# Designing a minibinder against a Stage 0 sporulation protein A homolog

The target is a Stage 0 sporulation protein A homolog from Lachnospiraceae, and the sequence used here may cover only one domain of it. The binding site lies toward its C-terminal end, where helices, strands and loops meet. The binder is an 85-residue minibinder.

Target sequence: MTRILLVEDDLLLSEGISYALRKESYLVDCADSIEKAWECLNKGPSLVLLDVNLPDGDGREFLKRLRSANKVPVVFLTARDSEKDMLEGFDAGCDDYITKPFPISVLSRKIGLLLKGVAYLDKSLYYQGDFVYDYAKKELTIQNVPVKLTATELRLLEYFLKNRGQVLTREQILENVWDSYENFVDERTLNVNVRRLREKIEKDPKNPRYIITMFGIGYKWKEA

Starting binder: QKFLELIFEAGGKKFFFELFKKNKEIGERLKKLADNLDLSDEQASFKFGEIYDELIDKIDDIPKLKKVMLEIFSVYQLRKAEKAQ

Here is the predicted structure of the unmutated complex.
């Protein structure tokens, strides 16, 4: 039976989360402080839900210390949605974030996906909201619906995800996704494949949320 | 009005006029885009990219098209920055 450590000092939130997770057959240990969280780690949780703001310290500093010896998956629960605050959590070694308020079903889904990936393939899954890509299986789902991609679209998607947040020049994309020595001819190929990929993954391909055009330079995968 | 100023500053006047004689609808869309200085940087980049992508299929001289479109976009960005002051 899978054990989850919930580190949250808000009693109403903690009770709500633990009730929902226990209904899904998880063992849930609750800690309302960092001190208590250290004690509960001795029970060997398979995943940790960790609030950034705790009465006895910063959850990000707790995670930095934990990571010196332990690779257990950690999801931050945060009221903060600034990119800067989330990057600090990533630098501390978290595996994912969820912003408050959140639907319990979304939290439960994120937990399930992380637990399936942790044993040997903790970097095999990418999550961004309802977007879930499995590198090992080459499988994409959006809102739990499978999305079929061609081999080229998969390579293009994987290159974006590997370099997420970075502005990638058209030349970089052509060289790394298309095994081509003549990048000028493949510019049209890049355009077509970006359009096709947007049509499959964007809610509105004319107002993309994932693959952002940087006119004159290339493209970027927009995190969050 | 402001679209003509944009073309003149970009230095692509002859090439642009010849291109949009044959592609009037795309030319009208570019004029409307260039006059809309309230777009976010992401929206502007996307919409200029759409126009470039449509033109790339209709033009033999892709290096010239790329140069002209980049010059127009650079002038557009300057005018956005001036409006924000």
């Amino acid at each position: 039976m899978t054990r989850i450590l919930l580190v949250e000092d808000d009693l109403l939130l903690s009770e709500g989360i633990s009730y929902a997770l226990r209904k899904e057959s998880y063992l849930v240990d609750c800690a309302d402080s960092i001190e208590k969280a250290w004690e509960c780690l001795n029970k060997g949780p398979s995943l940790v839900l960790l609030d950034v703001n705790l009465p006895d310290g910063d959850g990000r500093e707790f995670l930095k210390r934990l990571r010196s010896a332990n690779k257990v998956p950690v999801v931050f629960l945060t009221a903060r949605d600034s990119e800067k605050d989330m990057l600090e959590g990533f630098d501390a070694g978290c595996d994912d974030y969820i912003t408050k308020p959140f639907p319990i079903s979304v939290l439960s889904r994120k937990i399930g996906l992380l637990l399936k990936g942790v044993a040997y393939l903790d970097k095999s899954l990418y999550y961004q909201g309802d977007f879930v890509y499995d590198y090992a299986k080459k499988e994409l789902t959006i809102q739990n619906v499978p999305v079929k991609l061609t081999a080229t679209e998969l390579r293009l998607l994987e290159y974006f995800l590997k370099n997420r947040g970075q502005v990638l020049t058209r030349e970089q994309i052509l060289e790394n996704v298309w095994d081509s020595y003549e990048n000028f001819v493949d510019e049209r190929t890049l355009n077509v494949n970006v359009r096709r990929l947007r049509e499959k993954i964007e809610k509105d391909p004319k107002n993309p949320r994932y693959i952002i055009t940087m006119f004159g330079i290339g493209y970027k995968w927009k995190e969050a | 009005q402001k679209f003509l100023e944009l073309i003149f500053e970009a230095g692509g006047k002859k090439f642009f006029f010849e291109l949009f004689k044959k592609n009037k609808e795309i030319g009208e869309r570019l004029k409307k885009l260039a006059d809309n200085l309230d777009l976010s940087d992401e929206q502007a980049s996307f919409k200029f990219g759409e126009i470039y992508d449509e033109l790339i299929d209709k033009i033999d001289d892709i290096p010239k098209l790329k140069k002209v479109m980049l010059e127009i976009f650079s002038v557009y960005q300057l005018r956005k920055a001036e409006k924000a002051q």

The starting binder faces the site with helices 4 and 5. Its S45, F48, Y52, M69 and F73 gather around the target's loop residue F215, while its E42 and K66 form salt bridges with the target's K222 and E187.

Every structure and outcome here comes from computer prediction, and none is a laboratory measurement. Each candidate carries one or more binder substitutions, made on the running best and compared with it.

## 1. E42M

Might the E42M variant be expected to bind the target more poorly? Yes, far poorer binding is expected, and the starting design remains the running best.

The binder's E42, on helix 4, rests against the target's I212 and forms a salt bridge with K222. With methionine, the binder cannot be placed reliably. Methionine offers length but no charge, so losing the salt bridge is a plausible cause.

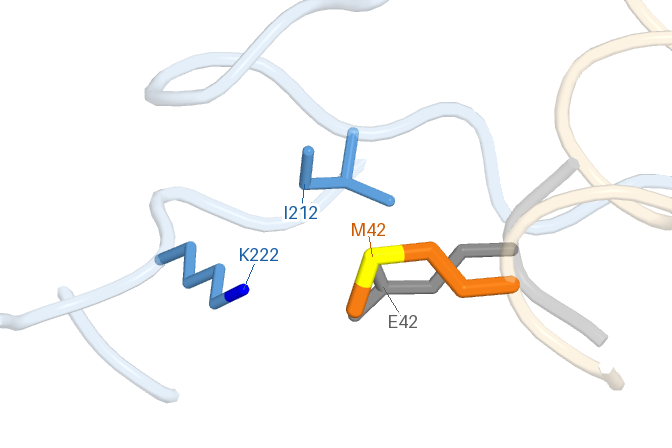
E42M is shown near the target's I212 and K222, with the old side chain gray, the new one orange and target residues blue. Only one of the repeated predictions is pictured each time, with dashes for its possible hydrogen bonds; a bond that most other predictions lack is treated as absent in the text.

## 2. G49Y

Suppose we introduce G49Y: what happens to binding? Predicted binding falls sharply, so the substitution is dropped.

G49, on binder helix 4, only grazes the target's F215. The tyrosine candidate yields no dependable complex. A large, rigid ring may not fit where the helix comes this close to the target.

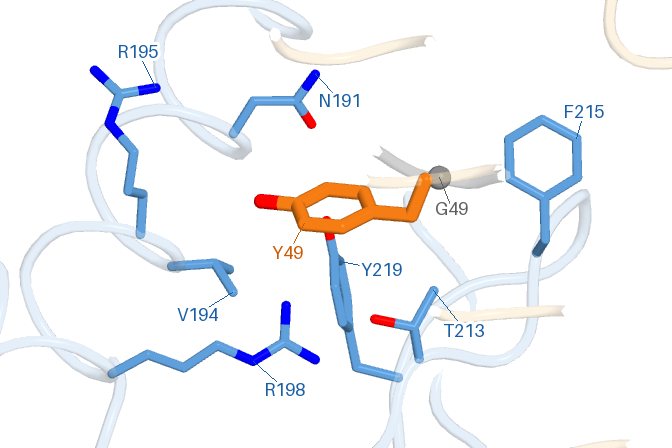
G49Y is shown with the target's N191, V194, R195, R198, T213, F215 and Y219.

## 3. E42D

Does E42D compromise recognition of the target? Yes, recognition is predicted to suffer, and E42 stays.

Aspartate keeps the negative charge but is one carbon shorter. It makes only glancing contact with the target's I212 and K222, and the salt bridge disappears. Together with E42M, this suggests that the position needs both charge and reach.

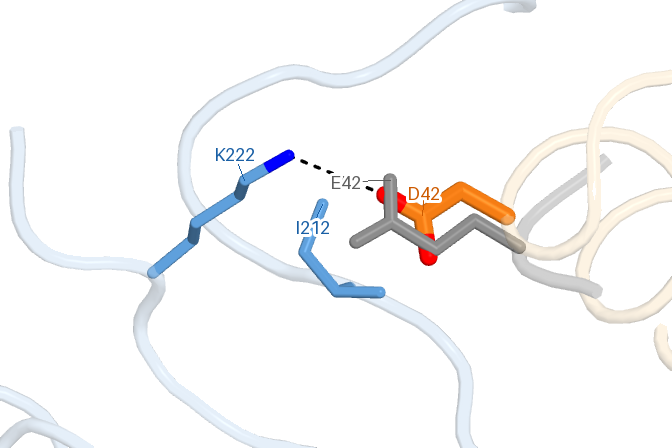
E42D is shown beside the target's I212 and K222.

## 4. M69L

Might the M69L variant be expected to bind more poorly? Yes, it should bind less well, and it is set aside.

M69, on binder helix 5, lies against the target's F215, whereas leucine hardly reaches it. Both are hydrophobic, but methionine's longer, unbranched chain probably follows the aromatic ring more closely.

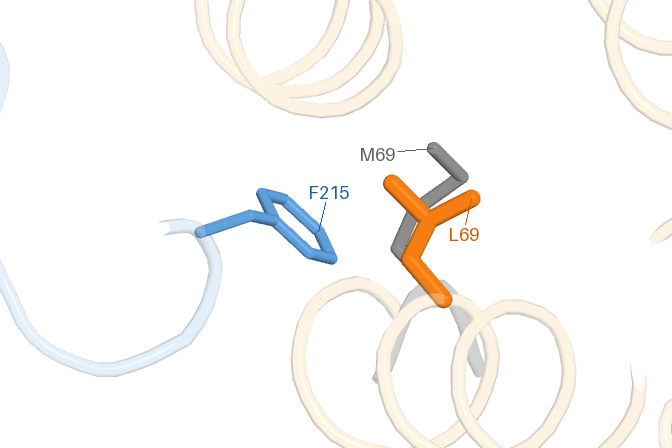
M69L is shown next to the target's F215.

## 5. F73M

If F73M is introduced, what happens to binding? It is predicted to drop steeply, so F73 is retained.

F73 sits one helical turn beyond M69 and also presses against the target's F215. With methionine there, the binding position becomes uncertain. A flexible chain may be a poor replacement for the flat face of a phenyl ring.

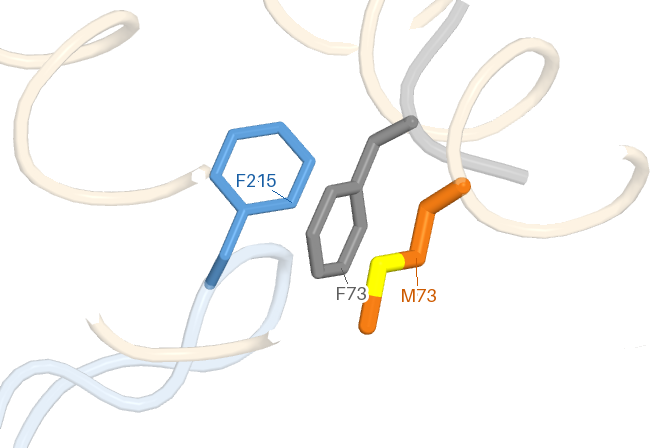
F73M is shown with the target's F215.

## 6. S45N

Does S45N compromise recognition of the target? No, predicted recognition improves, and this candidate becomes the running best.

S45, on binder helix 4, touches the target's T213, M214 and F215 and hydrogen bonds to the F215 backbone. Asparagine keeps that bond and the F215 contact, though it loses the packing with T213 and M214 here. Nearby, the binder's Q43 gains hydrogen bonds to the target's N207 and the backbone of K206. The longer side chain may shift the helix enough to bring Q43 within reach.

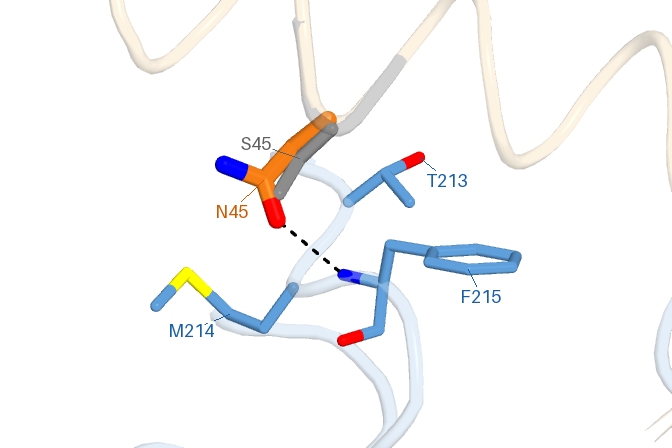
S45N is shown alongside the target's T213, M214 and F215.

## 7. F73Y

Might F73Y be expected to weaken binding? Yes, much weaker binding is expected, and the S45N design remains the running best.

Tyrosine preserves the ring that meets the target's F215 and adds only a hydroxyl, yet no trustworthy arrangement of the complex emerges. The hydroxyl may lack room or a hydrogen bonding partner. Being aromatic seems insufficient at this position.

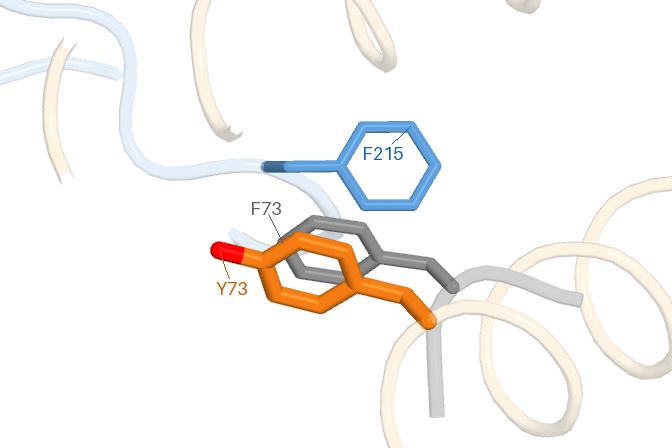
F73Y is shown beside the target's F215.

## 8. M69F

Suppose we introduce M69F: how does binding respond? Predicted binding decreases greatly, so M69 stays.

Methionine's contact with the target's F215 gives way to a complex too uncertain to interpret. Another ring may crowd the cluster around F215. Since leucine also fares worse, shape and flexibility appear to matter here beyond hydrophobicity alone.

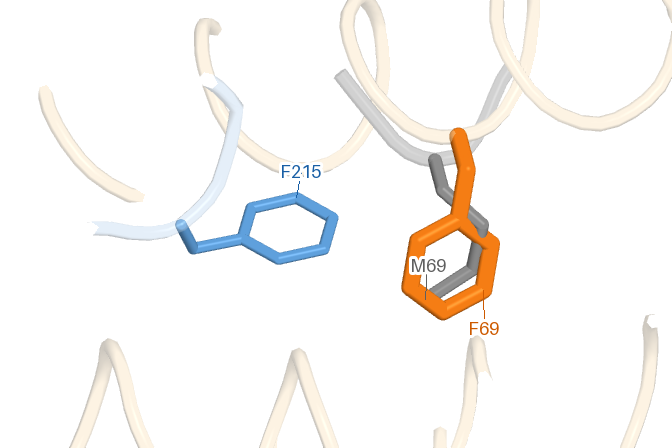
M69F is shown near the target's F215.

## 9. Y52E

Does Y52E compromise recognition of the target? No, recognition is predicted to improve, and Y52E joins S45N in the running best.

Y52, on binder helix 4, hydrogen bonds to the target's E187 and leans on F215. Glutamate keeps only the F215 contact. Elsewhere, the binder's K66 settles against E187 but also approaches the like-charged R170, and the binder's L70 loses touch with the target's G216. These mixed changes do not clearly explain the gain, though an acidic residue may suit this generally basic surface.

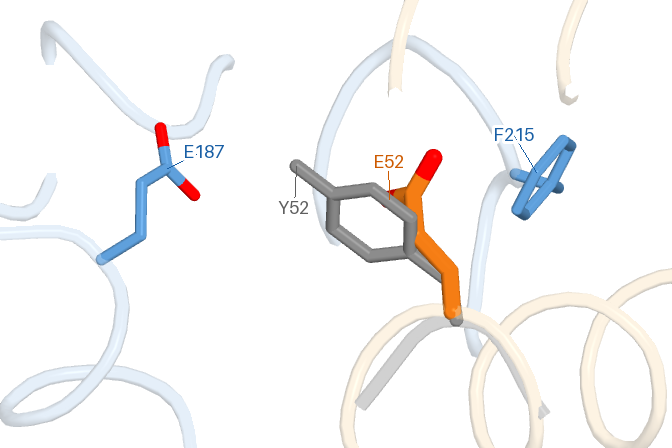
Y52E is shown with the target's E187 and F215.

## 10. I59T

Might the I59T variant be expected to bind more poorly? Yes, weaker binding is predicted, and the substitution is not kept.

I59 lies in a binder loop and just brushes the target's R188. The smaller, more polar threonine makes no lasting contact, and the binder's Q43 loses its hydrogen bond to the target's K206 backbone. The effect may be indirect, with isoleucine helping to hold the helices in position.

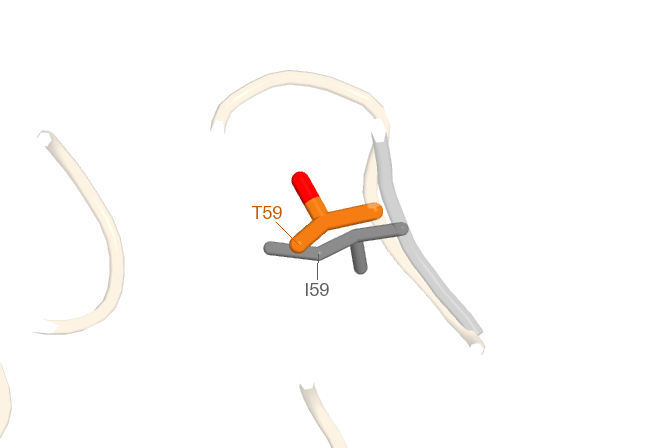
I59T is shown with no target residue close enough to be drawn.

## 11. F16L/G49E/D53N

What happens to binding when F16L/G49E/D53N is introduced? Predicted binding increases, and all three substitutions enter the running best.

Position 16, on binder helix 2, makes no consistent target contact before or after. On helix 4, N53 touches and hydrogen bonds to the target's N191, as D53 does. The visible change is at 49. Where glycine merely skims the target's F215, glutamate forms a salt bridge with R198 and both contacts and hydrogen bonds to T213 and Y219.

Unlike tyrosine, glutamate offers a slim, flexible chain with a carboxylate suited to these partners. G49E is therefore a plausible contributor, but no candidate separates the three substitutions.

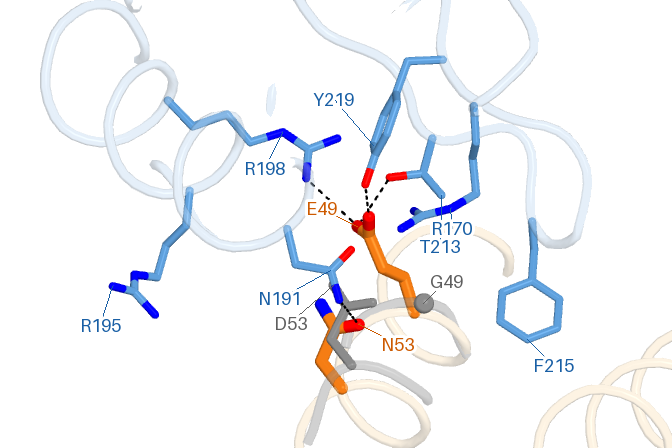
G49E and D53N are shown with the target's R170, N191, R195, R198, T213, F215 and Y219.

## 12. F46A

Does F46A compromise recognition of the target? Yes, predicted recognition is severely compromised, so F46 stays.

F46, on binder helix 4, nestles against the target's R198, K206 and P208. Alanine has only faint contact with K206, P208 and T213, and the binder's Q43 loses its hydrogen bond to the target's N207. Proline and the long stems of arginine and lysine offer nonpolar surface, which a ring can probably cover far better than a methyl group.

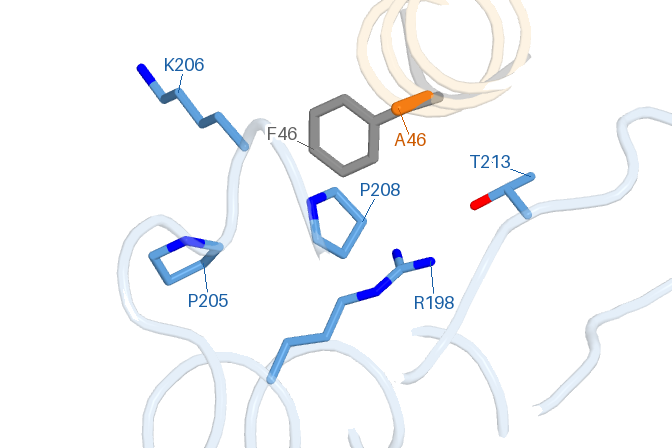
F46A is shown among the target's R198, P205, K206, P208 and T213.

## 13. D35N

Might the D35N variant be expected to bind more poorly? No, binding should be similar, and the running best is unchanged.

Neither aspartate nor asparagine at this position on binder helix 3 has a stable contact with the target. The lost charge presumably lies too far from the interface to matter.

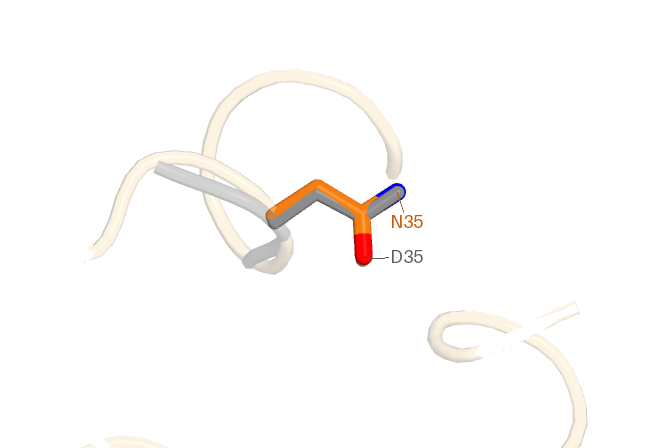
D35N is shown without target residues, as none is near enough to be drawn.

## 14. F48L/K66R/F73H

Suppose we introduce F48L/K66R/F73H: what happens to binding? It is predicted to decrease, and none of the three is carried forward.

L48 on binder helix 4 and H73 on helix 5 still meet the target's F215, as the phenylalanines do. R66, also on helix 5, keeps the salt bridge with the target's E187 and remains near R170, but loses lysine's close packing with E187. The hydrogen bonds from the binder's Q43 to N207 and from its N45 to the F215 backbone also vanish.

Smaller side chains around F215 may loosen the fit. That would agree with the other results at 73, but the loss cannot be assigned to any one substitution.

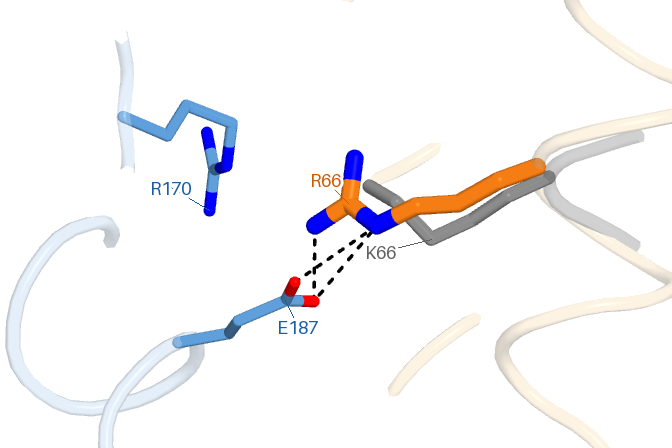
K66R is shown with the target's R170 and E187.

## 15. N36D

Does N36D compromise recognition of the target? No, predicted recognition is essentially unaffected, and the running best keeps N36.

This binder loop position does not engage the target with either side chain, so the added negative charge probably has no partner to attract or repel.

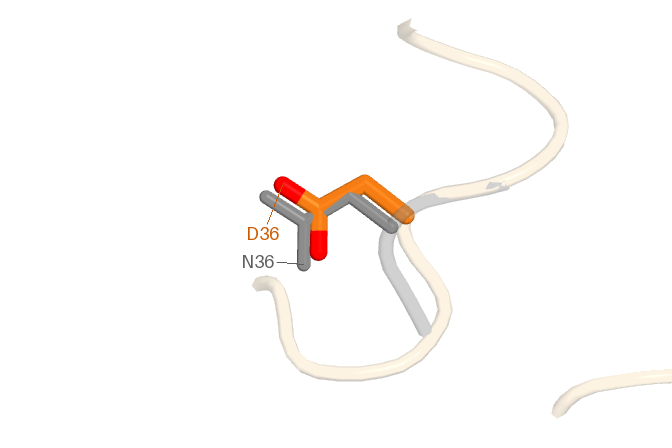
N36D is shown with no target residue within drawing range.

## 16. V75A

Might V75A be expected to weaken binding? No, about the same binding is expected, and the substitution is not adopted.

Although it shares binder helix 5 with M69 and F73, position 75 has no persistent target contact as valine or alanine. Trimming it apparently leaves the binding face intact.

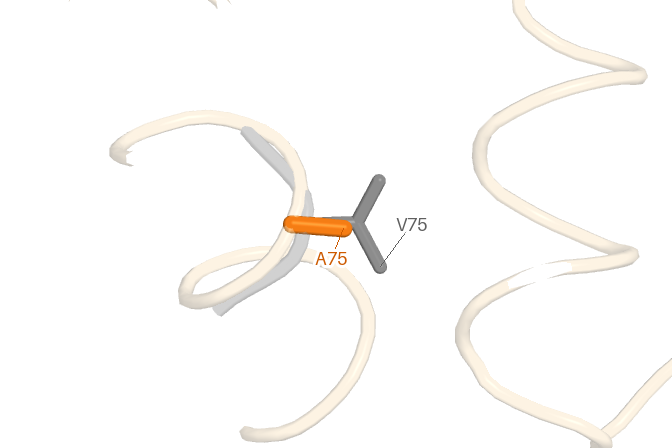
V75A is shown with no target residue close enough to appear.

## 17. N53Y

If N53Y is introduced, what happens to binding? Predicted binding falls a long way, so N53 is retained.

The binder's N53 sits against the target's N191 and hydrogen bonds to it. With tyrosine, no credible binding position is found. Aspartate and asparagine both make this bond, which suggests that the spot suits a short polar side chain and has little room for a ring.

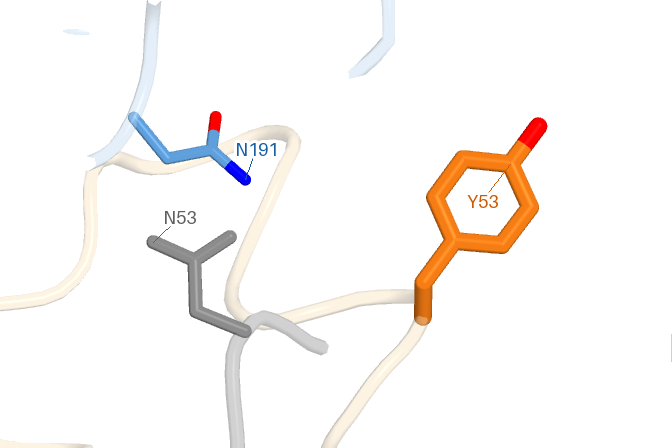
N53Y is laid onto the earlier design's pose and shown beside the target's N191.

## 18. F8Y

Does F8Y compromise recognition of the target? No, recognition is predicted to stay about level, and the running best is unchanged.

Position 8, on binder helix 1, forms no regular target contact with either ring. The added hydroxyl seems tolerated here, away from the interface, in contrast to the same change at 73.

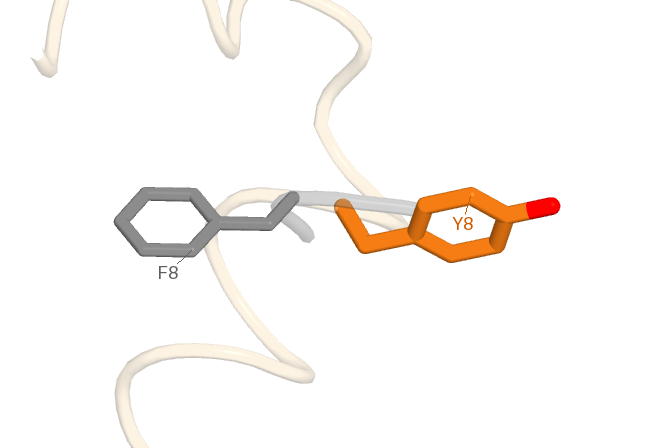
F8Y is shown with no target residue near enough to be drawn.

## The final design

The best design overall is candidate 11, carrying F16L/S45N/G49E/Y52E/D53N. It is predicted to bind far better than the starting design, and its interface is modelled with confidence.

Final binder: QKFLELIFEAGGKKFLFELFKKNKEIGERLKKLADNLDLSDEQANFKFEEIENELIDKIDDIPKLKKVMLEIFSVYQLRKAEKAQ

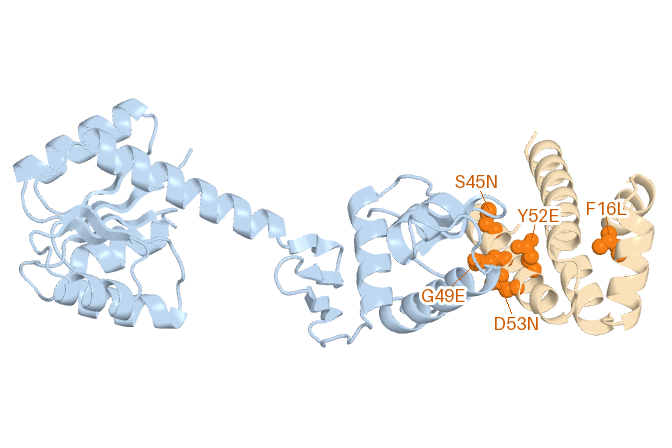
The whole final complex is shown with the target pale blue, the binder pale orange and the side chains that differ from the start as orange spheres.

## What this target wants from a binder

The predictions favor a closely fitted cluster around the target's F215, formed by the binder's N45, F48, E52, M69 and F73. Methionine is preferred at 69 and phenylalanine at 73. Asparagine at 45 hydrogen bonds to the F215 backbone, and glutamate does better than tyrosine at 52. Separately, position 46 appears to need a large side chain such as phenylalanine to cover the target's R198, K206 and P208.

Around these contacts, the predictions favor acidic side chains long enough to reach basic partners: binder E42 for the target's K222, and probably E49 for R198, T213 and Y219. Position 53 suits a short polar partner for the target's N191, and isoleucine is preferred to threonine at 59. The final model also pairs binder Q43 with K206 and N207, E50 with K206, D57 with R188 and K66 with E187, although none of these binder positions is tested alone.

The predictions argue against shortening or neutralizing E42, shrinking F46 to alanine, placing tyrosine at 49 or 53, and making even conservative swaps at 69 or 73. The modest changes tried away from the interface, at 8, 35, 36 and 75, make little difference to predicted binding.